Substitutions in a minibinder against an ORF6N domain-containing protein

The target is an ORF6N domain-containing protein from Enterobacteriaceae.

Target sequence: MATQISVESLSPITYNHIPVITTELLARLYGTETNNIKVNYTRNAGRFVCGKHYFKLEGGELREFKNKVTHSNLVAPRAKHLILWTERGAARHAKMLETDQAWEVFEKLEDCYFSPGKAEQHPQIQQQFTDEEIILLCYMQVQMENAQDICKRLYPILKELNSSYTSKLYNIAFETFYTVTKNRDVLLREATRLDQASALFEREKPMLKSLRARQFEF

Starting binder sequence: LSFLFFFDDGYEYFRRLLKEDGGKNGRDLFDRLLKNLENYSEDRQSVIKTFYEFYKIAKYDVDNE

The predicted pose of the binder on its target:
Amino acid sequence: MATQISVESLSPITYNHIPVITTELLARLYGTETNNIKVNYTRNAGRFVCGKHYFKLEGGELREFKNKVTHSNLVAPRAKHLILWTERGAARHAKMLETDQAWEVFEKLEDCYFSPGKAEQHPQIQQQFTDEEIILLCYMQVQMENAQDICKRLYPILKELNSSYTSKLYNIAFETFYTVTKNRDVLLREATRLDQASALFEREKPMLKSLRARQFEF
Amino acid sequence: LSFLFFFDDGYEYFRRLLKEDGGKNGRDLFDRLLKNLENYSEDRQSVIKTFYEFYKIAKYDVDNE
Repeated sequence: MATQISVESLSPITYNHIPVITTELLARLYGTETNNIKVNYTRNAGRFVCGKHYFKLEGGELREFKNKVTHSNLVAPRAKHLILWTERGAARHAKMLETDQAWEVFEKLEDCYFSPGKAEQHPQIQQQFTDEEIILLCYMQVQMENAQDICKRLYPILKELNSSYTSKLYNIAFETFYTVTKNRDVLLREATRLDQASALFEREKPMLKSLRARQFEF
Repeated sequence: LSFLFFFDDGYEYFRRLLKEDGGKNGRDLFDRLLKNLENYSEDRQSVIKTFYEFYKIAKYDVDNE
């Protein structure tokens, strides 16, 4: 319990462009022993399909994969074989374990680790901001950052005056700061998709340049 | 109450969003974004949610001037 790994903090590894997870990590997350995962596979091998539920790496493929993930302790240096489980494989292990922890963890894995290309997401088109929406959101981002600067300066004054706005100012100035900074990076990424030949882009270029310059302020 | 330090274009555009056409442009923007919220990626959802909270605060202040 003291060393439990948060699913949300994991960086997915991939094989053949598919998110995969090792037997050891899967066992730790499901709250079971590695051997239980191995036994489930061995005793139910007919229910696991190579290329669908798992990949088995050995020889040159294993060597290439080890080099690719050198900064993780996911693969023992002397291992001659490695099984990598797909989302479908992880789901089968959760079903076979039938513990509350395995089911709960698999839901988190679905949401956070296997998220791209999940089978339960029927709308496969992610909504994009239009160019006009990007520009409007960038203007609002500039104004929100200016408002945060002002709120930081005004908060101690309005607190002494017992203003009814004190809690709202504190929220704007301090509690949302990280989120607003992260959102600036998202909007600057979205702005790279703007049609640079358009009249809209040329007109709004000074505002976008101003927003990009704020990225390096502290 | 507007205590914004002004770069003219950004401040004027934000004021117009909140006040012009009785605030229709701001409502239309957020109606579209919130209607489709679950179809955006998680990081885009964060942008929409954060700005909606700020928009509500700013609109309340403008409405009560």

All structures and binding effects described here are predicted, not measured.

At first pass, p.Gly10Ser/p.Val47Asn is predicted to hurt binding, so the starting binder remains the reference. Its Gly10 grazes target Gln143, while Val47, in helix 3, nestles among target Leu137, Asn183, Val186 and Leu187. The mutant cannot be placed reliably on the target. A polar amide plausibly suits this largely hydrophobic pocket poorly, but the two substitutions cannot be judged separately.

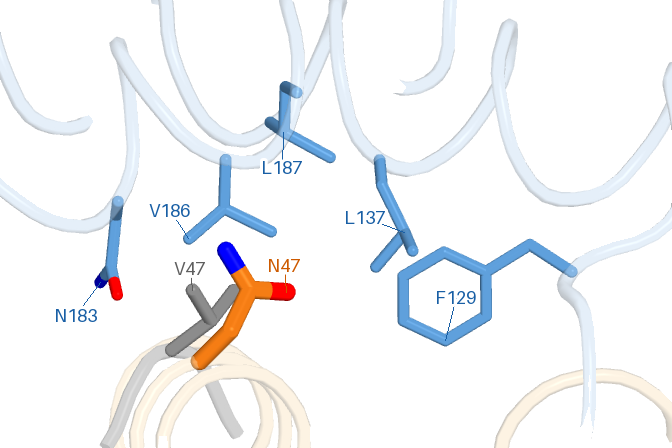
The p.Val47Asn site, with the old side chain gray, the new one orange, and target Phe129, Leu137, Asn183, Val186 and Leu187 blue. The close-ups each come from a single predicted structure, whose polar contacts are dashed; only those that persist from model to model count as bonds in the text.

With p.Tyr13Arg on the binder, computed affinity matches the reference. Tyr13, in helix 1, rests against target Leu136 and Tyr139, whereas arginine keeps only Tyr139. New contacts from binder Phe5 to target Ala147 and binder Leu17 to target Tyr139 may compensate. The substitution is not kept.

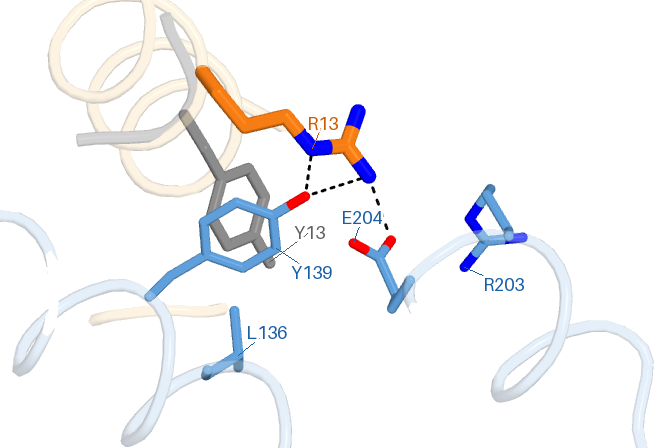
The p.Tyr13Arg site with target Leu136, Tyr139, Arg203 and Glu204.

For p.Leu4Arg, the predicted verdict is neutral, and the reference stands. This loop position loses its hydrophobic contact with target Ile150. The binder shifts, bringing its Phe7 to target Ala147 and its Asn36 to target Gln127, which may offset the loss.

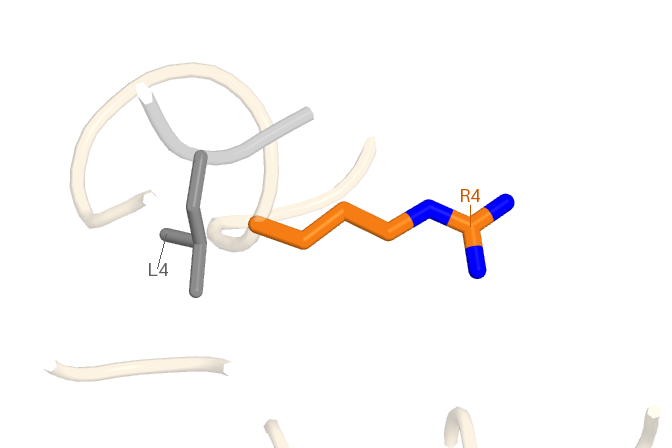
The p.Leu4Arg site, with the old binder overlaid on the new pose.

The p.Leu29Met mutant, set against the reference, is a stronger predicted binder. Leu29, in helix 2, touches target Leu136; methionine instead lies along target Glu132 and Glu133. Binder Leu33 gains target Glu133 and Leu137, although binder Phe51 loses target Leu187. The longer, flexible side chain may let helix 2 settle more favorably. This mutant becomes the reference.

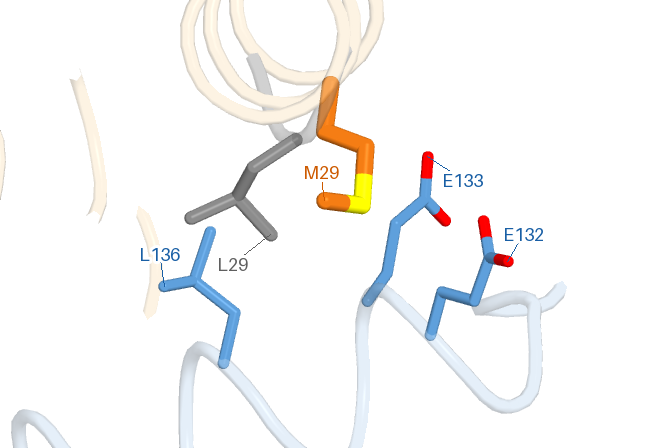
An overlay at p.Leu29Met with target Glu132, Glu133 and Leu136.

In the model, p.Phe30Glu seems binding-neutral and is set aside. The ring touches target Met140, whereas glutamate finds no lasting partner. The binder moves, shedding several hydrophobic contacts, while its Tyr13 hydrogen-bonds to target Glu204 and its Phe14 meets target Leu136. These changes may balance out.

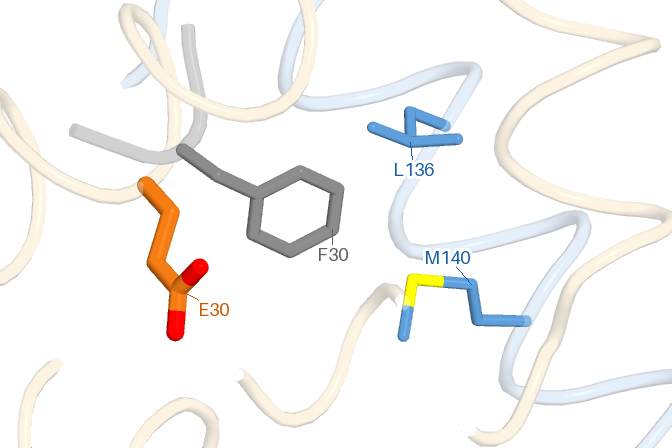
The p.Phe30Glu site with target Leu136 and Met140.

With p.Phe51His, predicted affinity increases over the reference. Phe51, in helix 3, sits against target Met140, Gln141 and Met144. Histidine retains all three, adds target Leu137 and hydrogen-bonds to its backbone. The benefit plausibly comes from a flat ring that preserves packing while supplying a polar bond, though helix 2 also rearranges its contacts. The substitution joins Met29 in the reference.

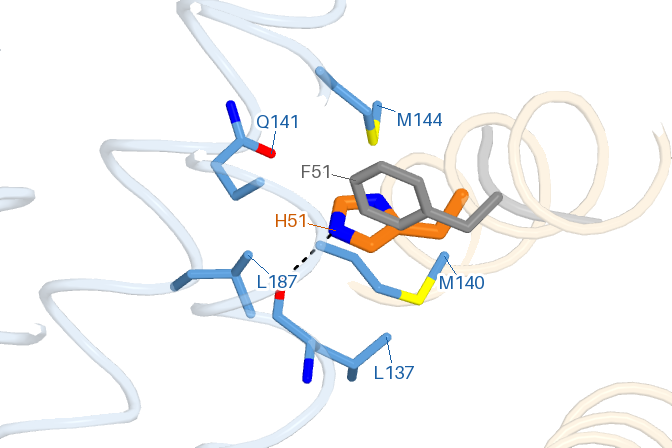
The p.Phe51His site with target Leu137, Met140, Gln141, Met144 and Leu187.

For p.Asn25Val/p.Gly26Leu, the computed verdict is a gain. Neither original helix 2 residue engages the target consistently. Leu26 now leans on target Leu136, which Val25 just brushes. Binder Met29 gains target Leu137, while binder Leu17 releases target Leu136. Better burial of this hydrophobic patch is a likely explanation, but neither substitution is tested alone. Both enter the reference.

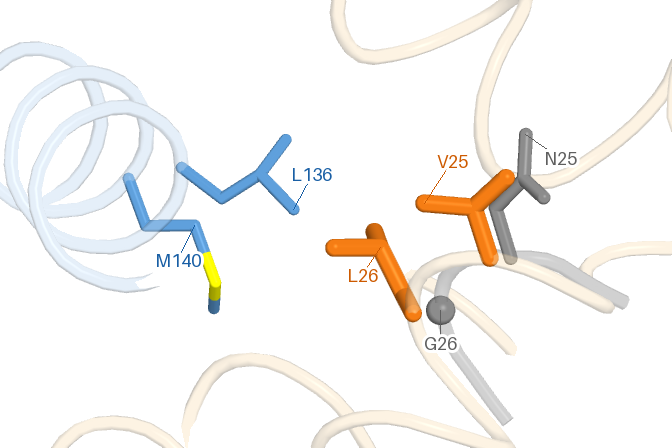
An overlay at p.Asn25Val/p.Gly26Leu with target Leu136 and Met140.

Set against the reference, the p.Val47Ser mutant is a weaker predicted binder and is discarded. Valine fits among target Leu137, Asn183, Val186 and Leu187; serine only skims the last three. Binder Ser46 also loses its hydrogen bond to target Asn183. The small polar side chain probably leaves the pocket underfilled, a cost apparently not repaid by new contacts from binder His51 to target Gln141 and Asn183.

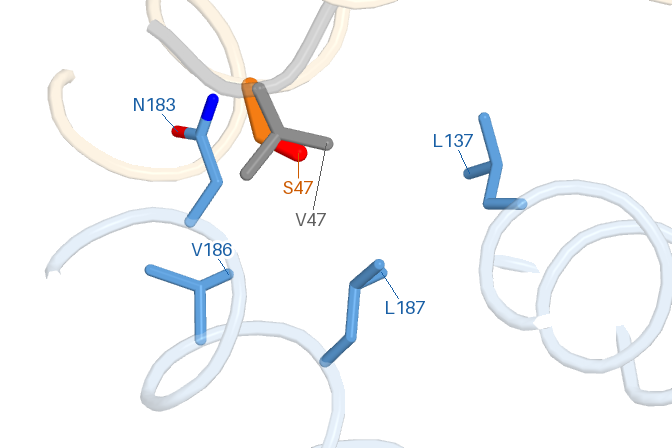
The p.Val47Ser site with target Leu137, Asn183, Val186 and Leu187.

A first look at p.Tyr13Ile suggests no real change in predicted binding. Isoleucine keeps the contact with target Tyr139, and binder Leu17 regains target Leu136. An aromatic ring appears unnecessary here, but the reference retains tyrosine.

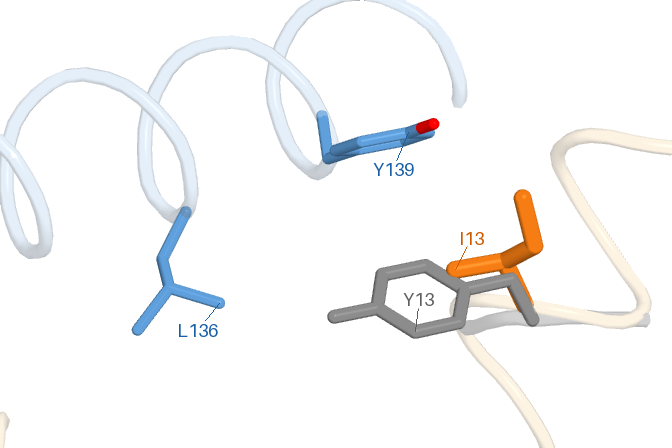
The p.Tyr13Ile site with target Leu136 and Tyr139.

With p.Phe5Tyr/p.Arg44His, modelled affinity is level with the reference. Binder position 5 loses a marginal contact with target Gln143. Arg44 forms a salt bridge with target Glu190 and a hydrogen bond to the backbone of target Gln127, but lies near positively charged target Arg193. Histidine hydrogen-bonds to Glu190 and stays against target Phe129, so reduced repulsion may offset lost attraction. Neither substitution is kept.

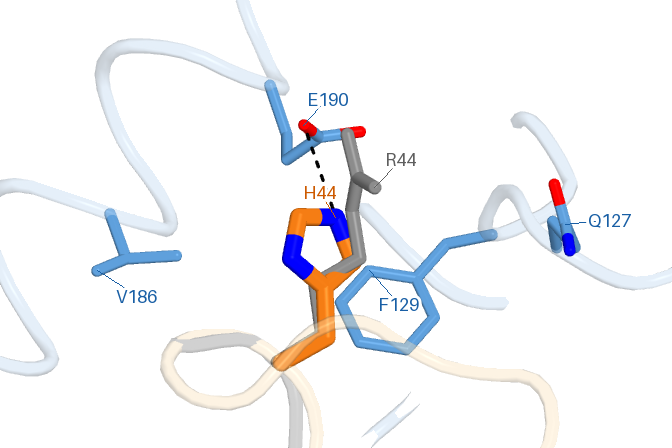
An overlay at p.Arg44His with target Gln127, Phe129, Val186 and Glu190.

For p.Phe14Leu, the prediction is neutral, and phenylalanine stays. Its ring, in helix 1, contacts target Met140 and Gln143, which the smaller leucine scarcely reaches. The contacts do not explain why the looser fit has no evident cost.

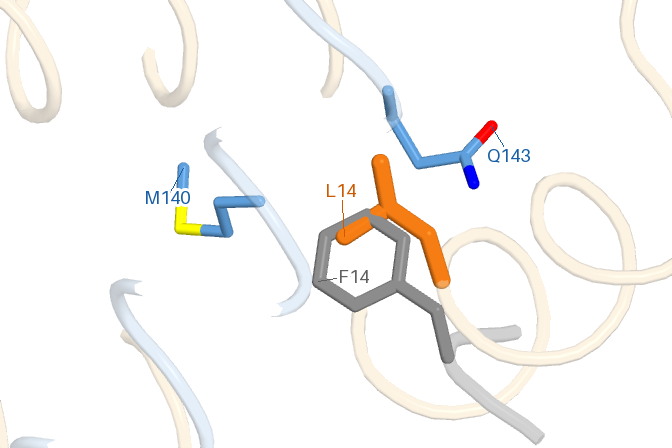
The p.Phe14Leu site with target Met140 and Gln143.

The p.Tyr13Phe mutant is predicted to bind about as well as the reference, which is retained. The ring still meets target Tyr139, although binder Tyr40 loses target Gln128. As with arginine and isoleucine here, the tyrosine hydroxyl seems dispensable.

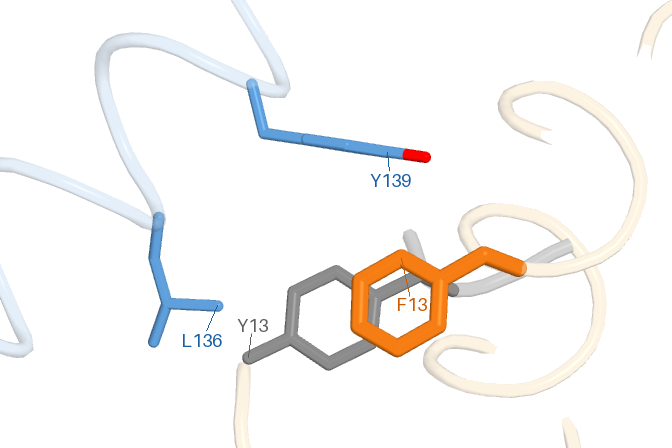
The p.Tyr13Phe site with target Leu136 and Tyr139.

On computation, p.Asp8Thr/p.Thr50Ile seems binding-neutral. Binder Asp8, in a loop, has no stable partner, whereas threonine hydrogen-bonds to target Gln143 and touches target Asn146. Binder position 50 trades a hydrogen bond to target Asn183 for packing against target Thr179. The effects may cancel or may each be small, and neither substitution is carried forward.

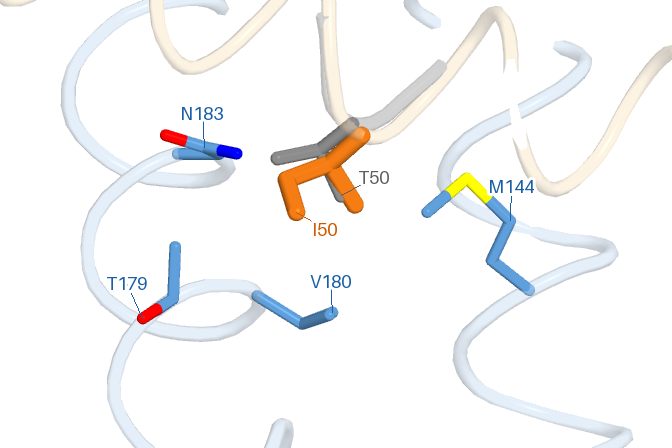
The p.Thr50Ile site with target Met144, Thr179, Val180 and Asn183.

With p.Phe30Val, expected affinity matches the reference, which stays unchanged. Valine gives up the ring's contact with target Met140 and gains none. Together with the glutamate mutant, this suggests that the contact contributes little.

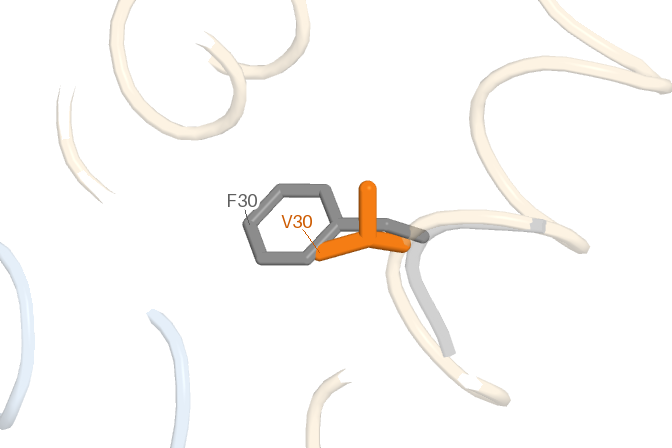
The p.Phe30Val site, with the old binder overlaid on the new pose.

For p.Phe7Leu, the modelled verdict is neutral. Phe7 has no persistent target contact; leucine reaches target Ile150 as binder Leu4 leaves it. One loop residue apparently stands in for another, and the substitution is not adopted.

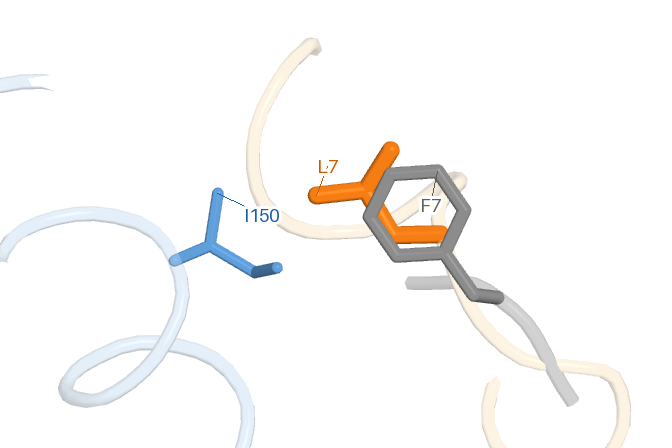
The p.Phe7Leu site with target Ile150.

The best design overall carries p.Asn25Val/p.Gly26Leu/p.Leu29Met/p.Phe51His. It is predicted to bind far better than the starting binder, through a confidently modelled interface.

Final binder sequence: LSFLFFFDDGYEYFRRLLKEDGGKVLRDMFDRLLKNLENYSEDRQSVIKTHYEFYKIAKYDVDNE

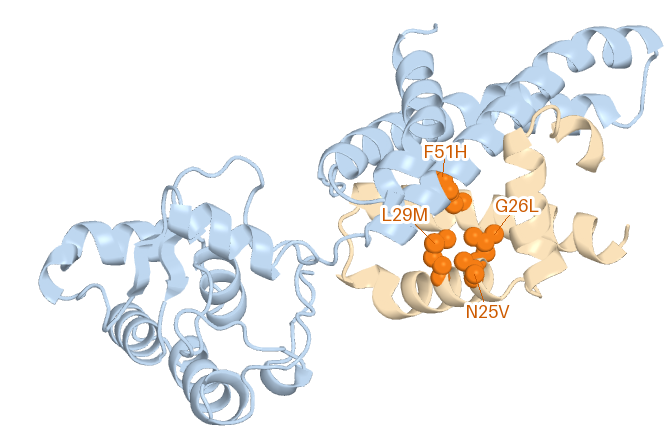
The final complex, with the target pale blue, the binder pale orange and side chains that differ from the start as orange spheres.

The predictions favor a binder that covers the target's hydrophobic helical surface with helices 2 and 3. Binder position 47 is best served, among the residues tried, by nonpolar valine against target Leu137, Val186 and Leu187. Binder position 51 favors histidine, which both packs and hydrogen-bonds. On helix 2, flexible Met29 and the hydrophobic pair Val25 and Leu26 are preferred near target Leu136.

Around this core, binder Leu33, Tyr40 and Ile48 gather about target Phe129, and binder Arg32, Asp43 and Arg44 form salt bridges with target Glu133, Arg189 and Glu190, respectively. Of these binder residues only Arg44 is varied, so their importance is uncertain. Binder positions 4, 7, 13, 14 and 30 accept the substitutions tried without predicted benefit. What the predictions most clearly disfavor is a small polar side chain at binder position 47.